Side-chain changes in a minibinder against PxpB

The target was the 5-oxoprolinase subunit PxpB from Flavobacteriaceae.

Target sequence: MTHPPISLKPYGRHAILIEWPNEVSEHILESILDFEDFLLKDCLKEKDWETITAYNSLLLVHPKLEIDFPKFIHSLQEWYDRSKGRVARDRVLWKLPVCYDRSFGIDLEDVAKRLDKSVDAIIKLHTENTYTVYGIGFVPGFMYLGGVPAELEIPRKVTPRLKVQKGSVGIASKQTGIYPQESPGGWNIIGNCPVPLFDRNKKDPCFVNVGDKIQFQPISMGEYELHKIEAEVGIYKPEKILLDA

Starting binder sequence: SRDMVSDTLQKFLDALPTANAAEMVKLVRLGIKLYRKYKDKISEEDKKEAKKIAYEMLDKVEKYLKKVPMDSEDVDELADTAAEFKFFLEQN

Folding the sequences together gives this model.
């Protein structure tokens, strides 16, 4: 199978943007991740190279070195053409608890009304689906999850909230996700996850990787409070299922 | 004379007048992430310059949003992205 095509565009003296076709697909996601890993581990010799992803693009930047663009663009394309496929990576399905009580799901009734469904139907659709982690956002621990079924597609809010509660679970367009901290946001909020997704004090601060699968499990308010306490004292263990590579 | 962050943000800014809504979303998100990654690793003078350019990006996006109908997913997402960027810059 051939690689998806890329385009290469300089942005200043220190950065180059690598772009894939504008499609939301696991194939393109894997191509981006494979190339990022290949570049950082095998191709780029100088230290301090950094990558920044946004949708179907990868910004390659060096804080000090000025890029020799004609030579570097040739090298990037050649490296991309020669990259084989990634080394097999274990995939994980994470089962994450979400409380859909109205005190957390402040948009849940509006979402149900707009989609002409019951609140229970919205919750069932959201929890029955398996989502793919397409990215970890610029706020540490914020996951971008794709795979929202057409029946749950709903546009972002016209006016974003200034303060979305930590742990809030939302839907916007074809994406769902969890707000890892209090922040502004325009997603329709349907519940709250008590599990901290980012812990700076752990050896592995974020237990979820890009490409992993997520499924949400509905929990009661009582279960929410229990899991929150378990997370605070460090005894919560996220349920995971190893998927064959 | 321009530091790496300001140099790259300026090129993002220069690209906005010919960008569609989806392209603007991408450029603004890349700009947010770039600024966030380096804001504490550059001088206060360079940070001030980068922040000035970022606000100019927001100004261009806000002017675009005033002139187009709110009738597509990309325009809705651009509005959200701009609001998020503005809030972030005001706090940092």

All structures and outcomes described here were computed, and none was measured in an experiment.

In the first round, R29T was modeled in the binder's second helix, and the predicted complex was stabilized. Arg29 had rested against target Tyr55 and hydrogen-bonded to target Tyr144. Threonine gave up that bond but kept Tyr55 and added target Ala54, suggesting that a compact side chain fitted this spot better than a long, charged one. This variant became the current lead.

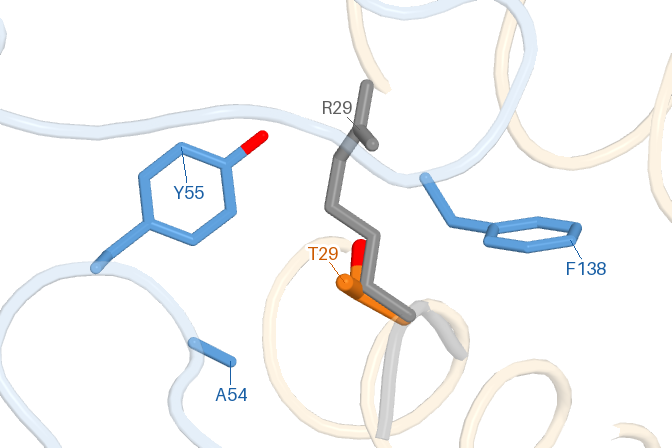
R29T beside target Ala54, Tyr55 and Phe138, with the old binder overlaid on the new pose, the old side chain gray, the new one orange and target residues blue. Throughout, dashed lines are the polar contacts of just the one model drawn; the description keeps to bonds found in a majority of the models.

The binder with E84M, in the fourth helix, was predicted to outbind the current lead. Glu84 had touched target Pro140, with a hydrogen bond to Gln181 and a salt bridge to Arg200. Methionine instead lay against target Phe138 and Phe142, aromatic rings that plausibly suited its flexible, nonpolar chain. Binder Lys33 also gained contacts with target Ile136 and Gly137, and binder Glu77 with target Arg156. The change was carried forward.

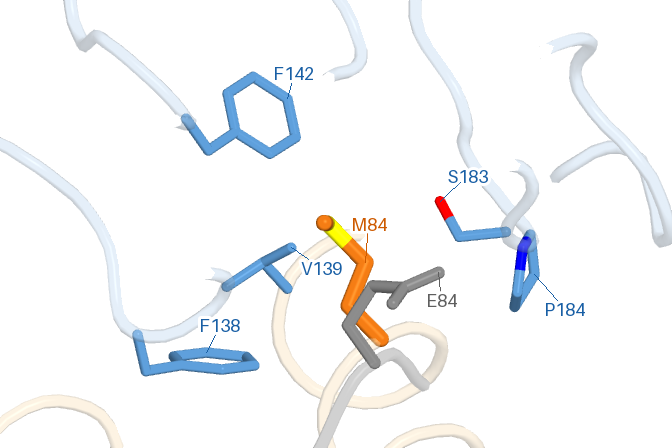
E84M with target Phe138, Val139, Phe142 and Pro184, the old binder overlaid on the new pose.

The D80F variant's modeled grip on the target was looser than the current lead's. In the binder's fourth helix, Asp80 had formed a salt bridge with target Arg156, touched Gly185 and hydrogen-bonded to the backbone of Gly186. Phenylalanine lay instead among target Val139, Phe142, Pro180, Gln181 and Ser183, and the binder shifted its position. The new packing apparently could not repay the lost polar bonds, and Asp80 stayed.

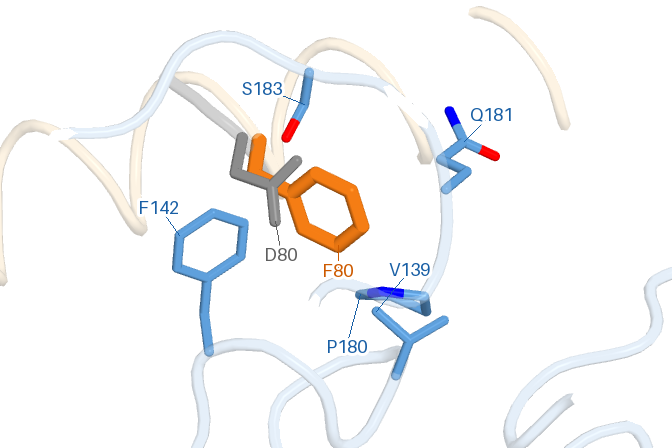
D80F with target Val139, Phe142, Pro180, Gln181 and Ser183, the old binder overlaid on the new pose.

The E73R variant was expected to bind less strongly than the current lead. Glu73, earlier in the same helix, had sat against target Ser173, whereas arginine hydrogen-bonded to target Gln175. Binder Asp76 gained a salt bridge to target Arg156, but binder Glu77 lost touch with that arginine, and binder Asp80 lost target Gly185 and Gly186. Reversing the charge may have unsettled this polar network, and the change was dropped.

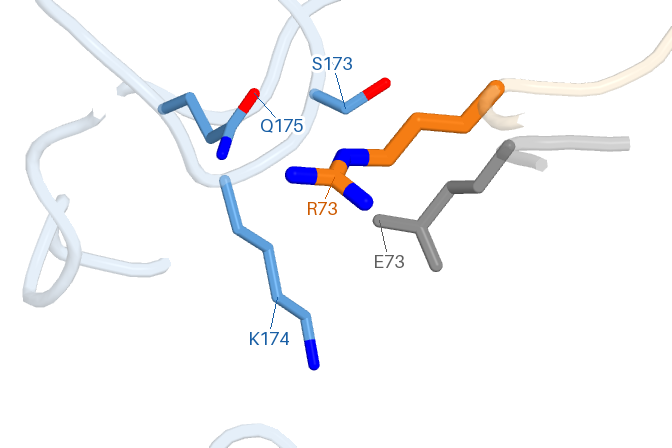
E73R with target Ser173, Lys174 and Gln175.

Next to the current lead, the K26G variant was predicted to bind about equally well. Lys26, in the binder's second helix, had made a salt bridge with target Glu19 and leaned on Ser57, while glycine only grazed target Ala54. The salt bridge seemed to contribute little overall, as can happen when charged groups are nearly as well satisfied by water. The current lead kept its lysine.

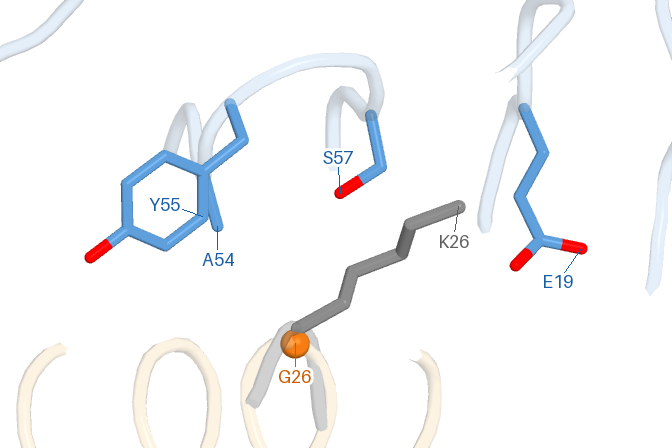
K26G with target Glu19, Ala54, Tyr55 and Ser57.

With D80E included, the binder was computed to underperform the current lead. Glutamate preserved the charge and the contacts with target Gly185 and Gly186, but traded the salt bridge to target Arg156 for a hydrogen bond to Tyr179. Binder Met84 also reached that tyrosine, while binder Glu77 parted from Arg156. One extra methylene group seemed enough to carry the acid away from its partner, so aspartate was retained.

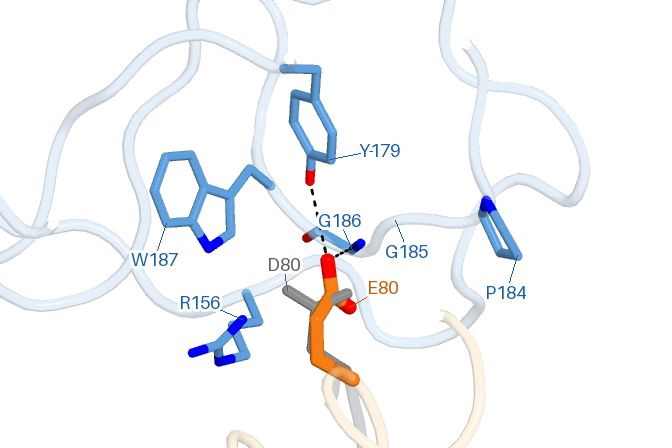
D80E with target Arg156, Tyr179, Gly185 and Gly186.

When T8I was modeled, the stability of the complex was essentially unaffected. Thr8, in the binder's first helix, had only brushed target Tyr11 and Ala15. Isoleucine made fuller contact with Ala15, and binder Tyr38 gained a hydrogen bond to target Glu50. These additions brought no evident advantage, and the change was not kept.

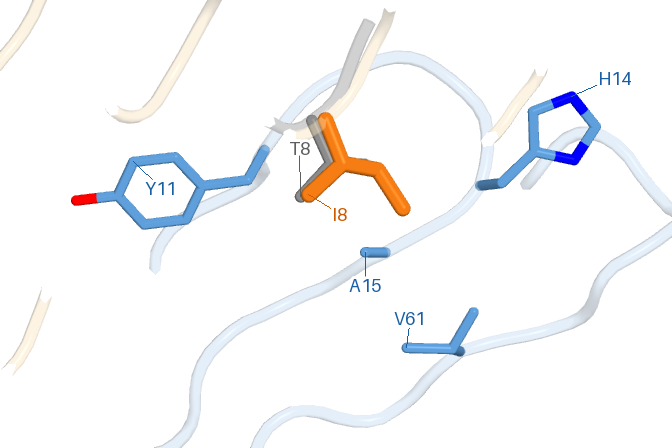
T8I with target Tyr11, His14, Ala15 and Val61.

The binder with E73K was predicted to fall short of the current lead. Lysine rested against target Ser173 just as glutamate had, and the only contact lost was between binder Phe87 and target Glu182, which explained little. Since arginine had also fared poorly here, a positive charge was probably unwelcome near target Lys174 and Arg156. Glu73 remained.

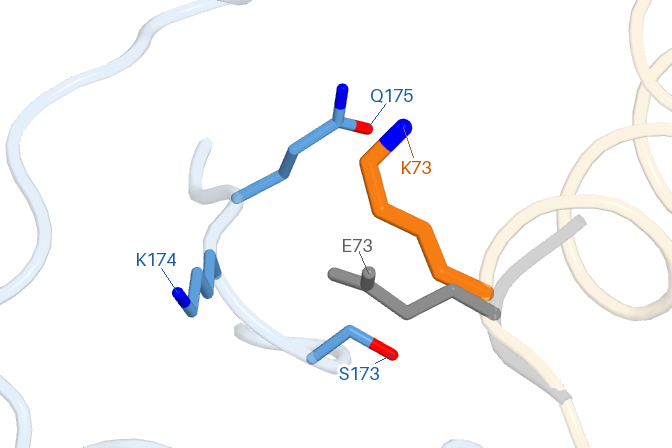
E73K with target Ser173, Lys174 and Gln175.

In the next round, the Q91S variant's computed grip was about as tight as before. Neither glutamine nor serine held a lasting contact with the target from this position at the end of the fourth helix. Binder Lys26 slipped off target Ser57, and binder Asp80 off target Gly185, at no apparent cost. The current lead was unchanged.

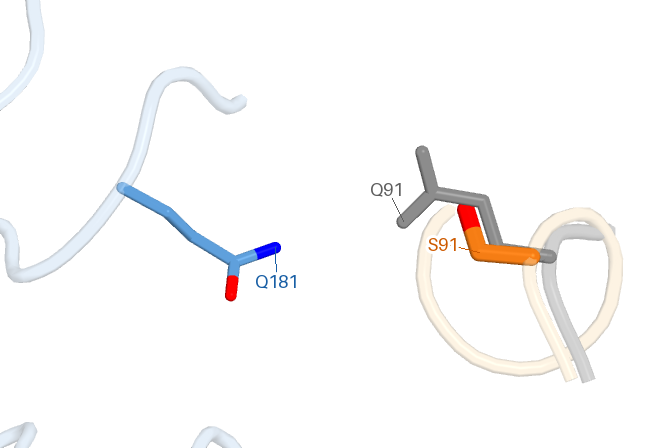
Q91S with target Gln181.

The E77A variant was expected to bind less strongly than the current lead. Glu77, in the binder's fourth helix, had hydrogen-bonded to target Tyr55 and lain against both Tyr55 and Arg156, whereas alanine scarcely reached target Tyr144. Binder Asp76 gained a salt bridge to Arg156, but binder Asp80 lost target Gly185 and Gly186, and binder Phe87 lost target Glu182. The glutamate appeared to help seat this whole stretch of helix, and it was kept.

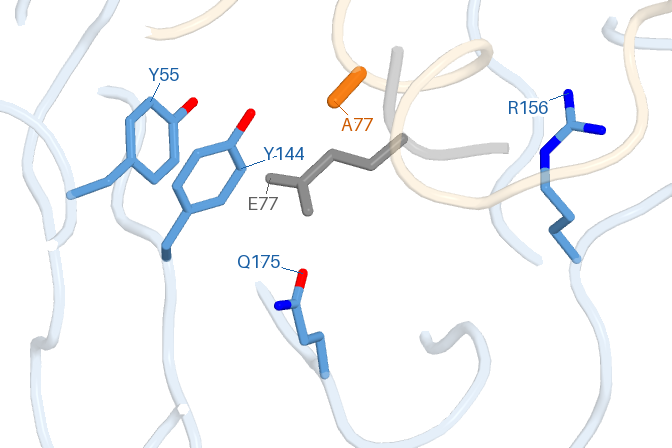
E77A with target Tyr55, Tyr144, Arg156 and Gln175.

Compared with the current lead, the D7L variant was predicted to bind worse. Asp7, in the binder's first helix, had touched target Gly12 and held Arg13 by both a salt bridge and a hydrogen bond to its backbone. Leucine touched the same residues but could make neither bond. The backbone hydrogen bond between binder Arg2 and target Arg13 also disappeared, as did the contact of binder Phe87 with target Glu182. Packing alone seemed a poor substitute for an acid here, and Asp7 stayed.

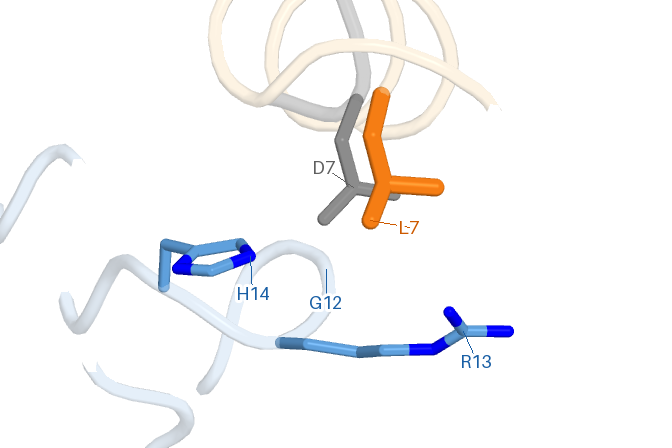
D7L with target Gly12, Arg13 and His14.

As long as it carried D80A, the modeled binder underperformed the current lead. Alanine touched target Phe142 but lacked the aspartate's bonds to Arg156 and Gly186. In the second helix, binder Lys33 lost its packing against target Gly137 and Phe138, and binder Arg36 its hydrogen bond to the Phe138 backbone. New contacts from binder Arg36 and Met70 to target prolines apparently did not compensate. That a small residue also fared poorly suggested that bulk alone had not been the trouble with phenylalanine. The change was discarded.

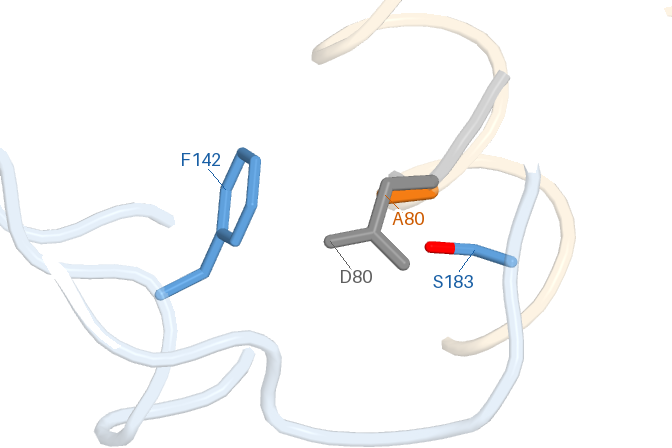
D80A with target Phe142 and Ser183, the old binder overlaid on the new pose.

Modeling S1W left the complex about as stable as before. Ser1, in the loop at the binder's amino terminus, had just skimmed target Arg13, and tryptophan found no consistent partner. A large hydrophobic ring presumably offered nothing without a surface to settle on, and it was not carried forward.

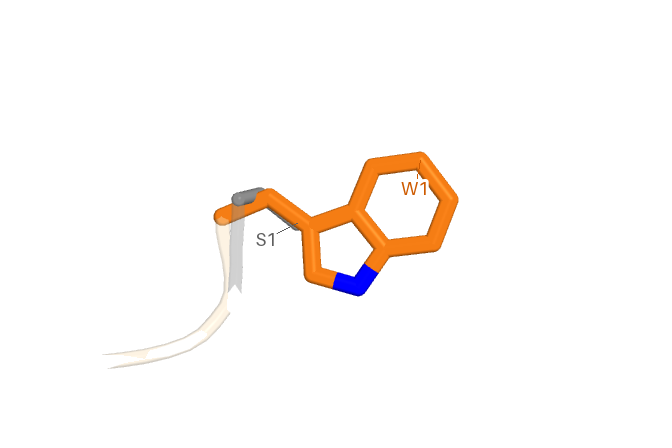
S1W, with no target residue near enough to be drawn.

The binder with F85A was predicted to outbind the current lead. Despite its size, Phe85 in the fourth helix had made only glancing contact with target Phe138. Alanine packed against that ring, and binder Gln91 gained a hydrogen bond to target Gln181. Removing bulk may have let the end of the helix settle more closely on the target. This variant became the current lead.

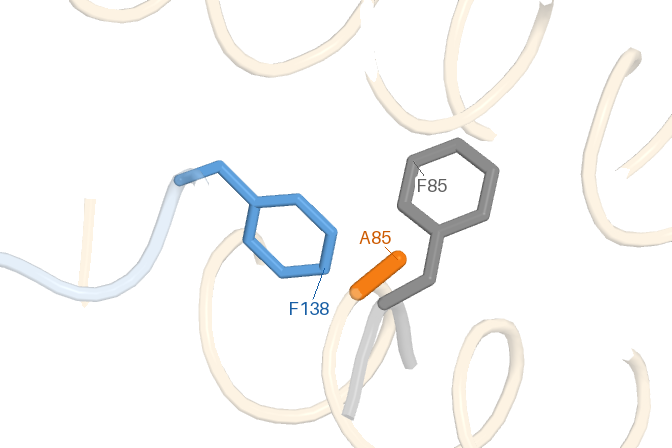
F85A with target Phe138.

The D80L variant's predicted grip was looser than that of the new lead. Leucine lay against target Phe142 and Pro180, giving up the salt bridge to Arg156 and the hydrogen bond to the Gly186 backbone. Binder Asp76 picked up a salt bridge to Arg156, but binder Glu77 lost the one it had by then formed there. Nonpolar contact again seemed unable to replace the aspartate's bonds, and the change was dropped.

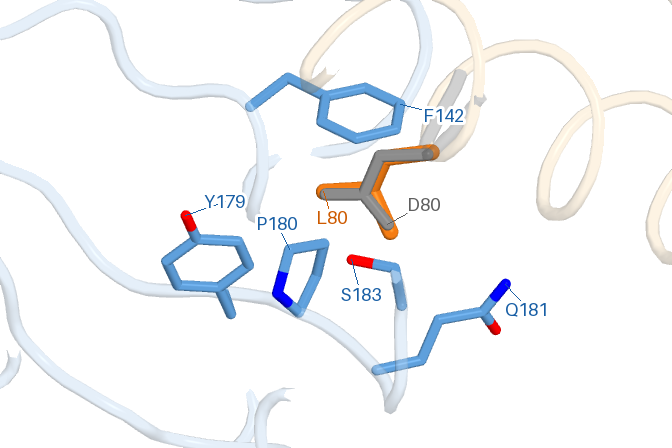
D80L with target Phe142, Tyr179, Pro180, Gln181 and Ser183, the old binder overlaid on the new pose.

The best design overall was R29T/E84M/F85A, which was predicted to bind far better than the starting binder.

Final binder sequence: SRDMVSDTLQKFLDALPTANAAEMVKLVTLGIKLYRKYKDKISEEDKKEAKKIAYEMLDKVEKYLKKVPMDSEDVDELADTAAMAKFFLEQN

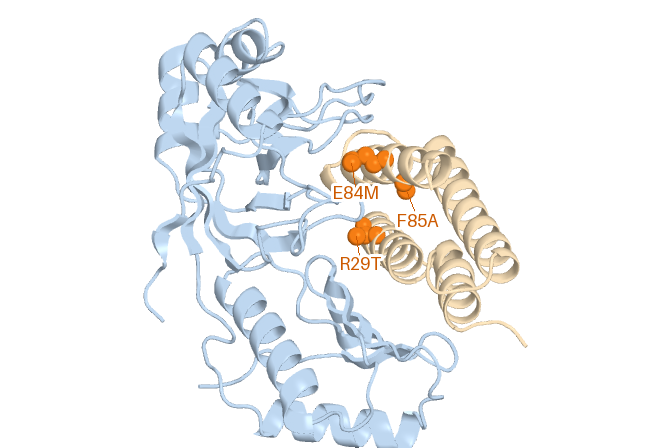
The whole final complex, with the target pale blue, the binder pale orange and the side chains of R29T/E84M/F85A as orange spheres.

Taken together, the predictions favored uncharged side chains of modest bulk around target Phe138. Methionine at binder position 84 lay against target Phe138, Val139 and Phe142, alanine did better than phenylalanine at 85, and threonine at 29 fitted against target Ala54, Tyr55 and Phe138. Binder Met4, Phe12, Leu30, Ile32 and Leu34 supplied further nonpolar packing, and binder Lys33 and Arg36 bonded to the target's backbone, although none of these was varied.

Near the target's basic residues, the predictions favored acids on the binder: Asp7 for target Arg13, Glu77 for target Tyr55 and Arg156, Glu73 beside target Ser173, and Asp80 for target Arg156 and Gly186, where even glutamate fell short. They argued against nonpolar replacements at binder positions 7, 77 and 80 and against a positive charge at 73, while the changes tried at 1, 8, 26 and 91 made little difference.